The surface covered by the binder was a largely hydrophobic face of β-strands, edged by a short helix and by charged side chains. It belonged to the target, a transcription regulator from Mesorhizobium sp. containing an AraC-type ligand-binding domain. The binder, a 91-residue minibinder, met this face with its own strands. All structures and effects described here came from modelling, and none was checked by experiment.

Target sequence: MQQGPSSLMVAALRSIDHLPLEHRDKAWLDWFEELSLSASVDDQPIPRGTMHLRAANATTRLADVSGTPQRIVPMRRDHGILFALIVAGRGRLVAPHQAFDLADGDMMVLGTADDWSMTFRSDFRAFILQAAAGPLGARLGRSGIRLPKVLGV

Starting binder sequence: MKIKLKANIYVFDGDNVQLLNGTISFDIKDEEKEEEKYEEAFLELLGIDPSDVYENAYFFSDEDEGVLAVALENDDDDEEMIFIRYKVIER

Modelled complex:
Amino acid sequence: MQQGPSSLMVAALRSIDHLPLEHRDKAWLDWFEELSLSASVDDQPIPRGTMHLRAANATTRLADVSGTPQRIVPMRRDHGILFALIVAGRGRLVAPHQAFDLADGDMMVLGTADDWSMTFRSDFRAFILQAAAGPLGARLGRSGIRLPKVLGV
Amino acid sequence: MKIKLKANIYVFDGDNVQLLNGTISFDIKDEEKEEEKYEEAFLELLGIDPSDVYENAYFFSDEDEGVLAVALENDDDDEEMIFIRYKVIER
């Protein structure tokens, strides 16, 4: 039954909260890998937040991620584009010659094969769209466009 | 029912990222799905022909806010990605 935004999301989503507790730590890491990202590993078996994840199509993934302070880096295996909107939280994005403070409302465009790290120093919530190599990714890879890009509110 | 949304609209055309801010109001019938109506409203606001939408995606986080992503392909093979964070401020 789709009776509103939350109901529609449940019909199309996987959620860490629906998994047995003993599976959540691994799922957190595995689901980040589906986004071509690697989150910091903790020796604690407790999940570092929750994630609602779905495929929008064969090449596009969507995630609503809520987490505790942690570090996120690209896996750097395949060329892809990641759009990330910071709904809430404070952090820092660092690349070889650039660094950006991150706050509520900031939008980032990142390459999943590029050298960057994102560290949240607070609890955070972010919407992520990850697109694999398709027309947009191929064009961006050929255009000489410089990533990362950050647009603040 | 009248809906008013506040939105931050992020337009990425491959070279640039632009931020647009605004509010939009429209009527919704009881039987209509809000997410479909929101997309229609934003496309109309931005002057975008629905037939130009190459791909869209919705990610709603709760009743009062969400994110819509729209990928467009224009006549010159330039792609645009539009990312809309919206909040419902009146129902």

Each mutant was made from the working design, the best binder up to that point, and compared with it. The starting sequence served as the first working design.

The first edit, F12Y, added a hydroxyl to a binder ring that lay against target F83 and V109. It was computed to be unfavorable and was dropped. The mutant could not be placed reliably on the target, so its contacts were unknown, but a polar group may have been costly to bury among these nonpolar neighbors.

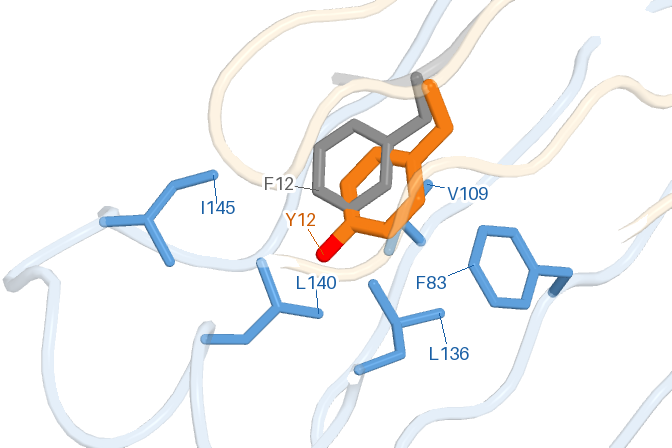
F12Y, overlaid on the earlier design's pose, near target F83, V109 and I145, with the old side chain gray, the new one orange and target residues blue. Each close-up shows one of several predicted models, with close polar atoms joined by dashes; a bond that most other predictions lack is treated as absent in the text.

D15I, E79M and R85A were made together. Binder D15 had grazed target I145 and K149, E79 had rested on target P135 and L136 while hydrogen bonding to the L136 backbone, and R85 had lain across target L85 and V87. The mutant came out behind in the prediction and was discarded. No dependable binding geometry emerged. Losing the hydrogen bond or the long arginine side chain could have mattered, but the edits could not be judged separately.

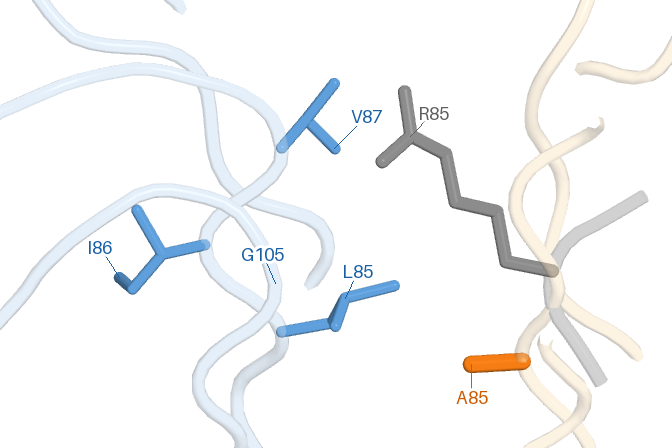
R85A beside target L85, V87 and G105.

T23E placed an acid in the binder's second strand, where threonine had made no lasting contact with the target. The edit was predicted to be advantageous and entered the working design. The glutamate also stayed clear of the target, but the binder shifted, bringing its Y10 against target L151 and taking its R85 off target V87. These contacts offered no clear explanation for the gain.

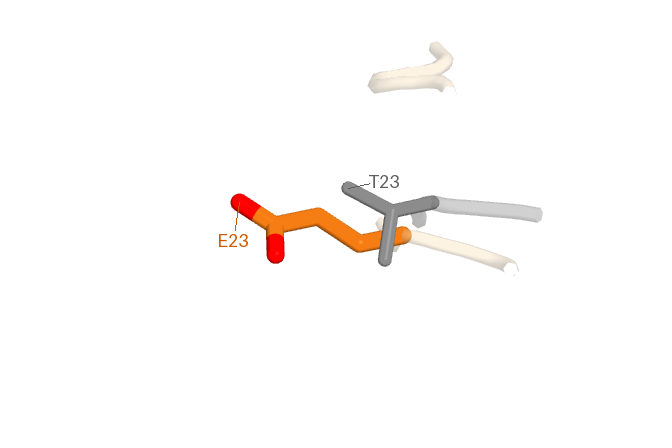
T23E, with no target residue close enough to be drawn.

G14W introduced a large ring into a binder loop, at a glycine that only brushed target I145. This mutant was computed to be unfavorable and was not kept. The tryptophan reached target L140 and the binder moved, with its F59 gaining target L62, F127 and I128 while its Y58 lost target A56 and L62. The loop may have needed the flexibility of glycine, or lacked room for the ring in its former position.

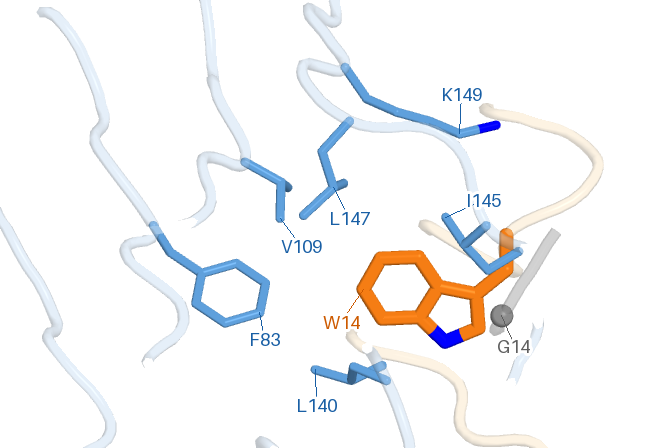
G14W near target L140, I145 and K149.

In the third strand, A57N replaced an alanine that had no persistent target contact in the working design. The prediction showed essentially no change, and alanine was retained. The asparagine merely skimmed target Q3, apparently finding no useful partner for its amide.

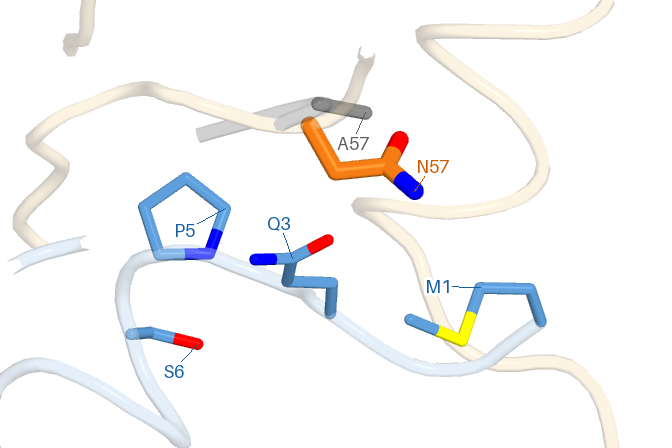
A57N near target M1, Q3, P5 and S6.

F83L shrank a ring in the binder's fifth strand that sat on the target's own F83, together with target M107 and L129. The edit was predicted to be damaging and was rejected. The model gave no trustworthy arrangement for the complex. Leucine preserved hydrophobicity, so the size or flat shape of phenylalanine was probably what suited this patch.

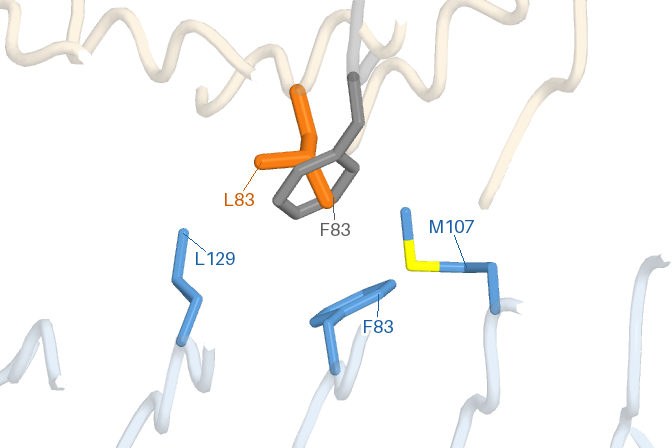
Binder F83L opposite target F83, M107 and L129.

E79F exchanged a glutamate lying against target L136 for an aromatic residue. It came out behind in the prediction, and the glutamate stayed. The ring did find hydrophobic surface, touching target L140, S143 and I145, but the binder was displaced, and its Y10 left target L151 and its Y58 left target A56 and L62. The local gain perhaps failed to repay that rearrangement, or the removal of an acid near target R139.

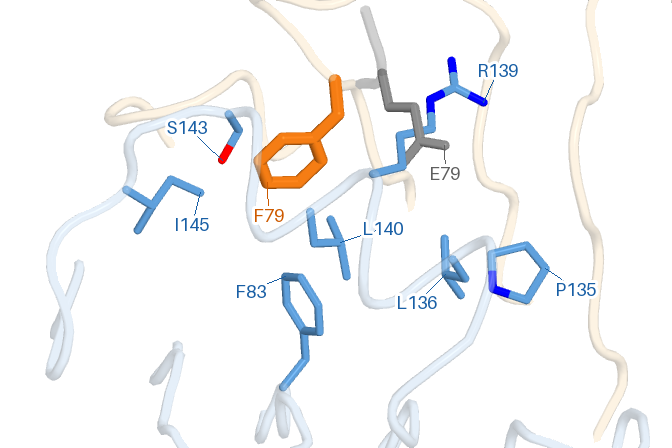
E79F among target L136, R139, L140, S143 and I145.

A57I put a branched hydrocarbon in place of the binder alanine that still lacked a stable partner. The edit was computed to be favorable and joined T23E in the working design. Isoleucine packed against target L62. Binder Y58 gave up its packing on target A56 and L62 but formed a backbone hydrogen bond to target R54, and binder F59 settled onto target L62 and F127. Since the similarly sized asparagine had brought no benefit, nonpolar bulk seemed to be what helped seat this strand.

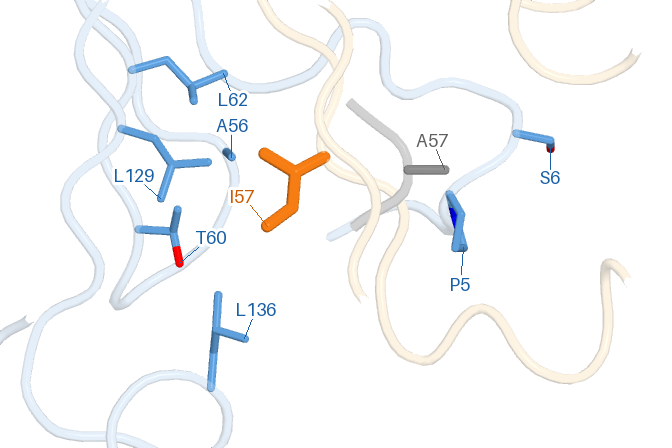
A57I near target A56, T60 and L62.

N8R lengthened and charged a side chain in the binder's first strand that had no regular contact with the target. It was predicted to be severely damaging and was abandoned. The arginine made only glancing contact with target G105 and V153, while the binder slid so that its F12 lost target M107 and its L19 lost target L151. A long cation with no acidic partner may have disturbed the adjacent hydrophobic packing, although these modest changes did not fully explain so large an effect.

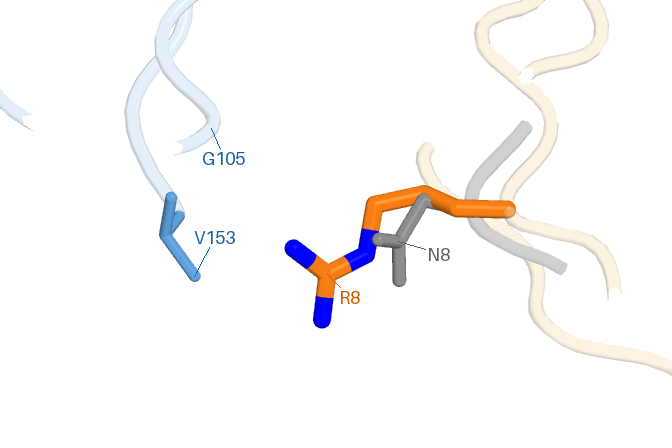
N8R beside target G105 and V153.

Another mutant combined A69F, L72V and R85H. Binder A69 had only just reached target L129, L72 had no consistent target contact, and R85 rested on target L85. The combination came out far ahead in the prediction, and all three edits were carried forward. F69 spread over target F83, L129 and L136, H85 touched both target L85 and F127, and V72 remained out of contact. As the binder repositioned, its F12 gained target I145 and lost M107, and its D15 formed a backbone hydrogen bond to target K149. Filling the hydrophobic space over the small alanine was a plausible source of the gain, but no edit was tested alone, so the credit belonged to the set.

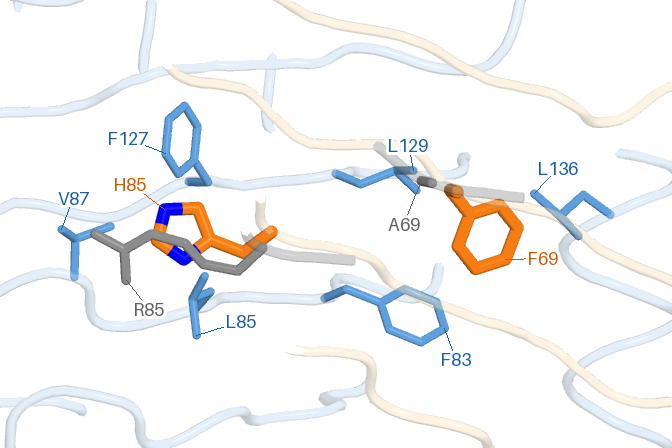
R85H and A69F against target F83, L85, F127, L129 and L136.

M81F substituted a ring for a fifth-strand methionine that leaned on target L140. This edit was predicted to be advantageous and became part of the working design. The phenylalanine lay along the target's helix and the loop after it, contacting L136, R139, L140 and S143. A broad, rigid side chain probably covered this surface more completely than methionine. The contrast with E79F, which had reached some of the same residues, suggested that the position from which a ring approached them mattered.

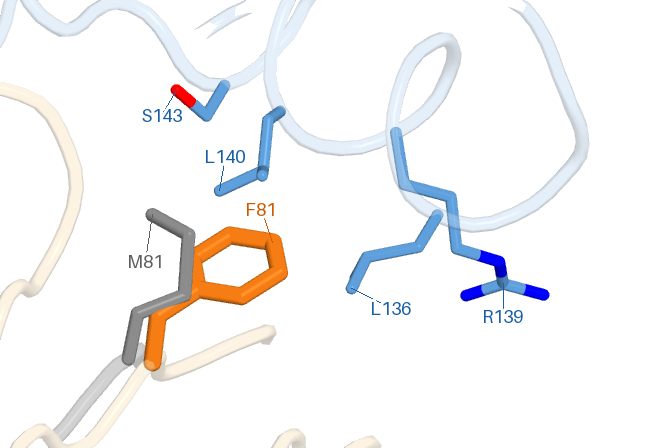
M81F against target L136, R139, L140 and S143.

N16D converted an amide to an acid at a second-strand position with no sustained target contact. It was predicted to be tolerated, without a gain, and was not adopted. The aspartate likewise found no partner, consistent with a side chain that contributed little to the interface.

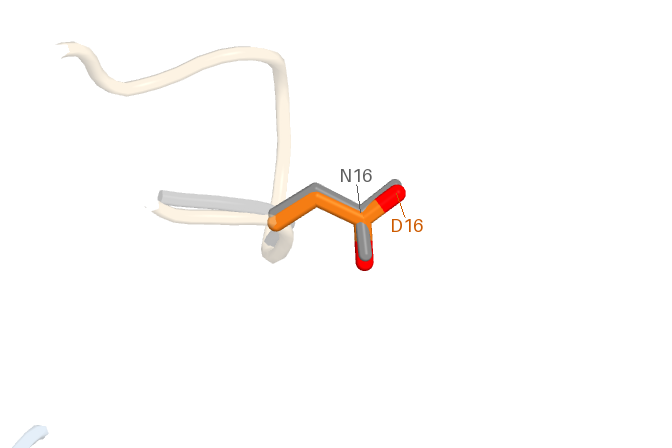
N16D, with no target residue near enough to appear.

S61A removed the hydroxyl from a binder serine that hydrogen bonded to target D64 and nestled against D64 and F127. The mutant came out level in the prediction, so serine remained. Alanine kept the packing and made a backbone hydrogen bond to target H52, while the bond to D64 disappeared and binder Y10 lost target L85. The hydroxyl's bond therefore appeared dispensable, or was offset by the new one.

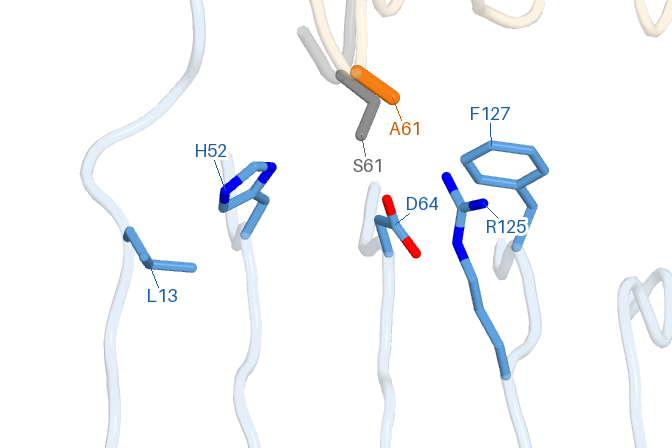
S61A near target H52, D64 and F127.

E55I replaced a binder glutamate that lightly touched target N57 and L136. The edit was computed to be neutral and was left out. Isoleucine packed against target L136, but binder F69 and F81 already contacted that leucine, so further cover may have added little.

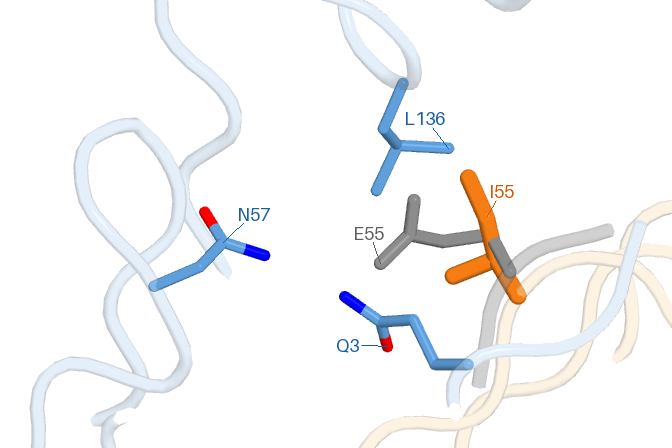
E55I near target Q3, N57 and L136.

F12P, Y54L and F59N changed three aromatic residues at once. Binder F12 had contacted target F83, V109, I145 and L151, Y54 had lain on target R139, and F59 had been surrounded by target L13, H52, R54, L62, A63, D64 and F127. The mutant was computed to be strongly unfavorable and was discarded. P12 touched only target M107, L54 scarcely reached R139, and N59 kept only L62. The binder also moved, and its Y10 and D15 lost their hydrogen bonds to the backbone of target G105 and R146, respectively. The loss of so much aromatic packing was the likely cause, perhaps compounded by a proline within a strand, though the blame could not be apportioned.

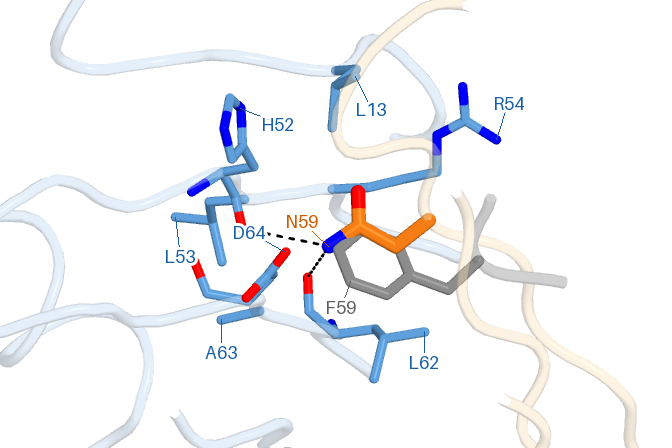
F59N among target L13, H52, R54, L62 and D64.

E34I made a residue of the binder's helix hydrophobic, where glutamate had no steady partner on the target. The predicted effect was negligible, and the working design was unchanged. Isoleucine made no lasting contact either. Binder S61 gained a backbone hydrogen bond to target H52, while F12 lost target L151 and D15 lost its packing and hydrogen bond with target R146, distant changes with no evident net effect.

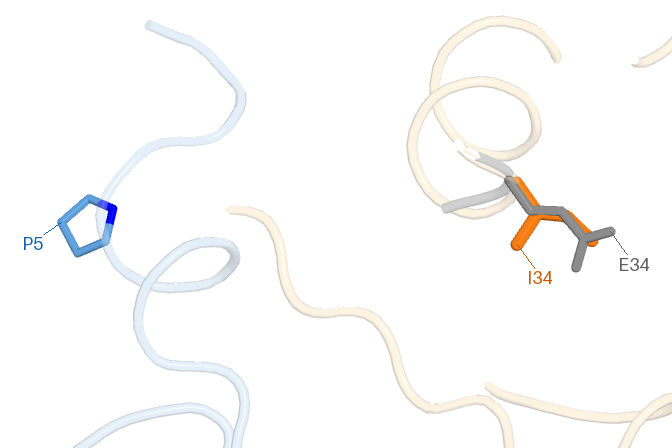
E34I near target P5.

F60L reduced a third-strand ring that only grazed target L13. The edit was predicted to be tolerated but no better, and phenylalanine was kept. Leucine brushed target H52, and binder S61 again bonded to that residue through the backbone. Unlike its neighbor F59, this side chain seemed peripheral to the interface.

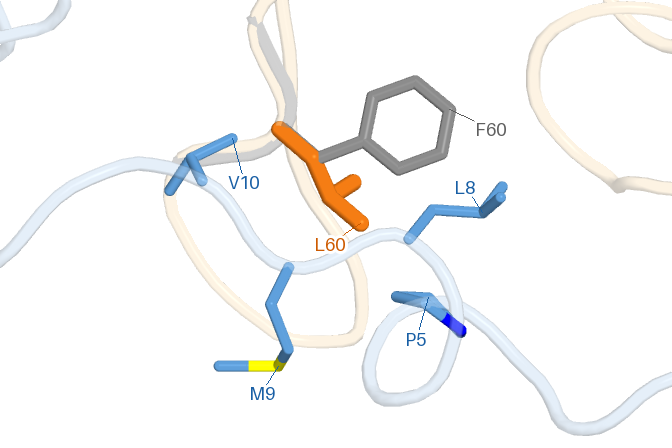
F60L near target P5, L8, M9 and V10.

The best design overall was thus the working design reached with M81F, which carried T23E, A57I, A69F, L72V, M81F and R85H. It came out far ahead of the starting binder in the prediction, and its interface was modelled with confidence.

Final binder sequence: MKIKLKANIYVFDGDNVQLLNGEISFDIKDEEKEEEKYEEAFLELLGIDPSDVYENIYFFSDEDEGVLFVAVENDDDDEEFIFIHYKVIER

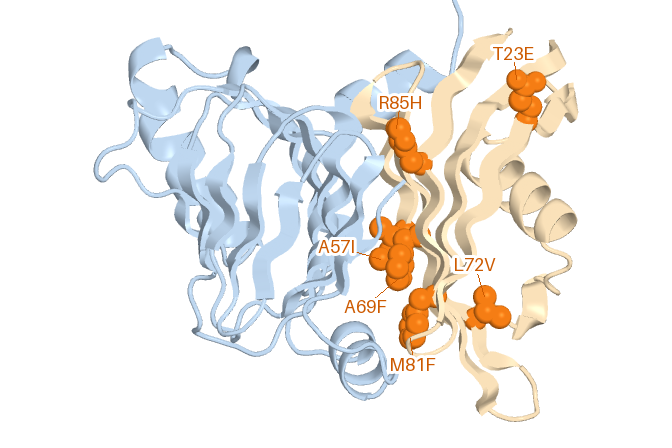
The final complex, with the target pale blue, the binder pale orange and side chains that differ from the start shown as orange spheres.

Taken together, the predictions favored broad aromatic coverage of the target's hydrophobic face. Binder F12, F69 and F83 converged on target F83 and its neighbors, F81 covered the helix at target L136 and L140, and Y10 and H85 shared target L85. Toward the other side, binder F59 lay between target L62 and F127, with a branched nonpolar residue preferred at position 57. Single edits supported phenylalanine at binder positions 12, 81 and 83 and isoleucine at 57, whereas the evidence for F59, F69 and H85 came from contacts and combined edits.

Around this core, the favored design answered the target's basic residues with acids: binder D15 paired with target R146 and K149, E65 with R125, and E73 and E79 with R139. Hydrogen bonds from binder Y10 to the backbone of target G105, and from the backbone of binder Y58 to target R54, added polar anchors. Binder positions 16, 34, 55, 60 and 61 accepted the substitutions tried without benefit. The predictions argued against a hydroxyl on the ring at binder position 12, leucine at 83, arginine at 8, large rings at 14 or 79, and the joint removal of the aromatic residues at 12, 54 and 59.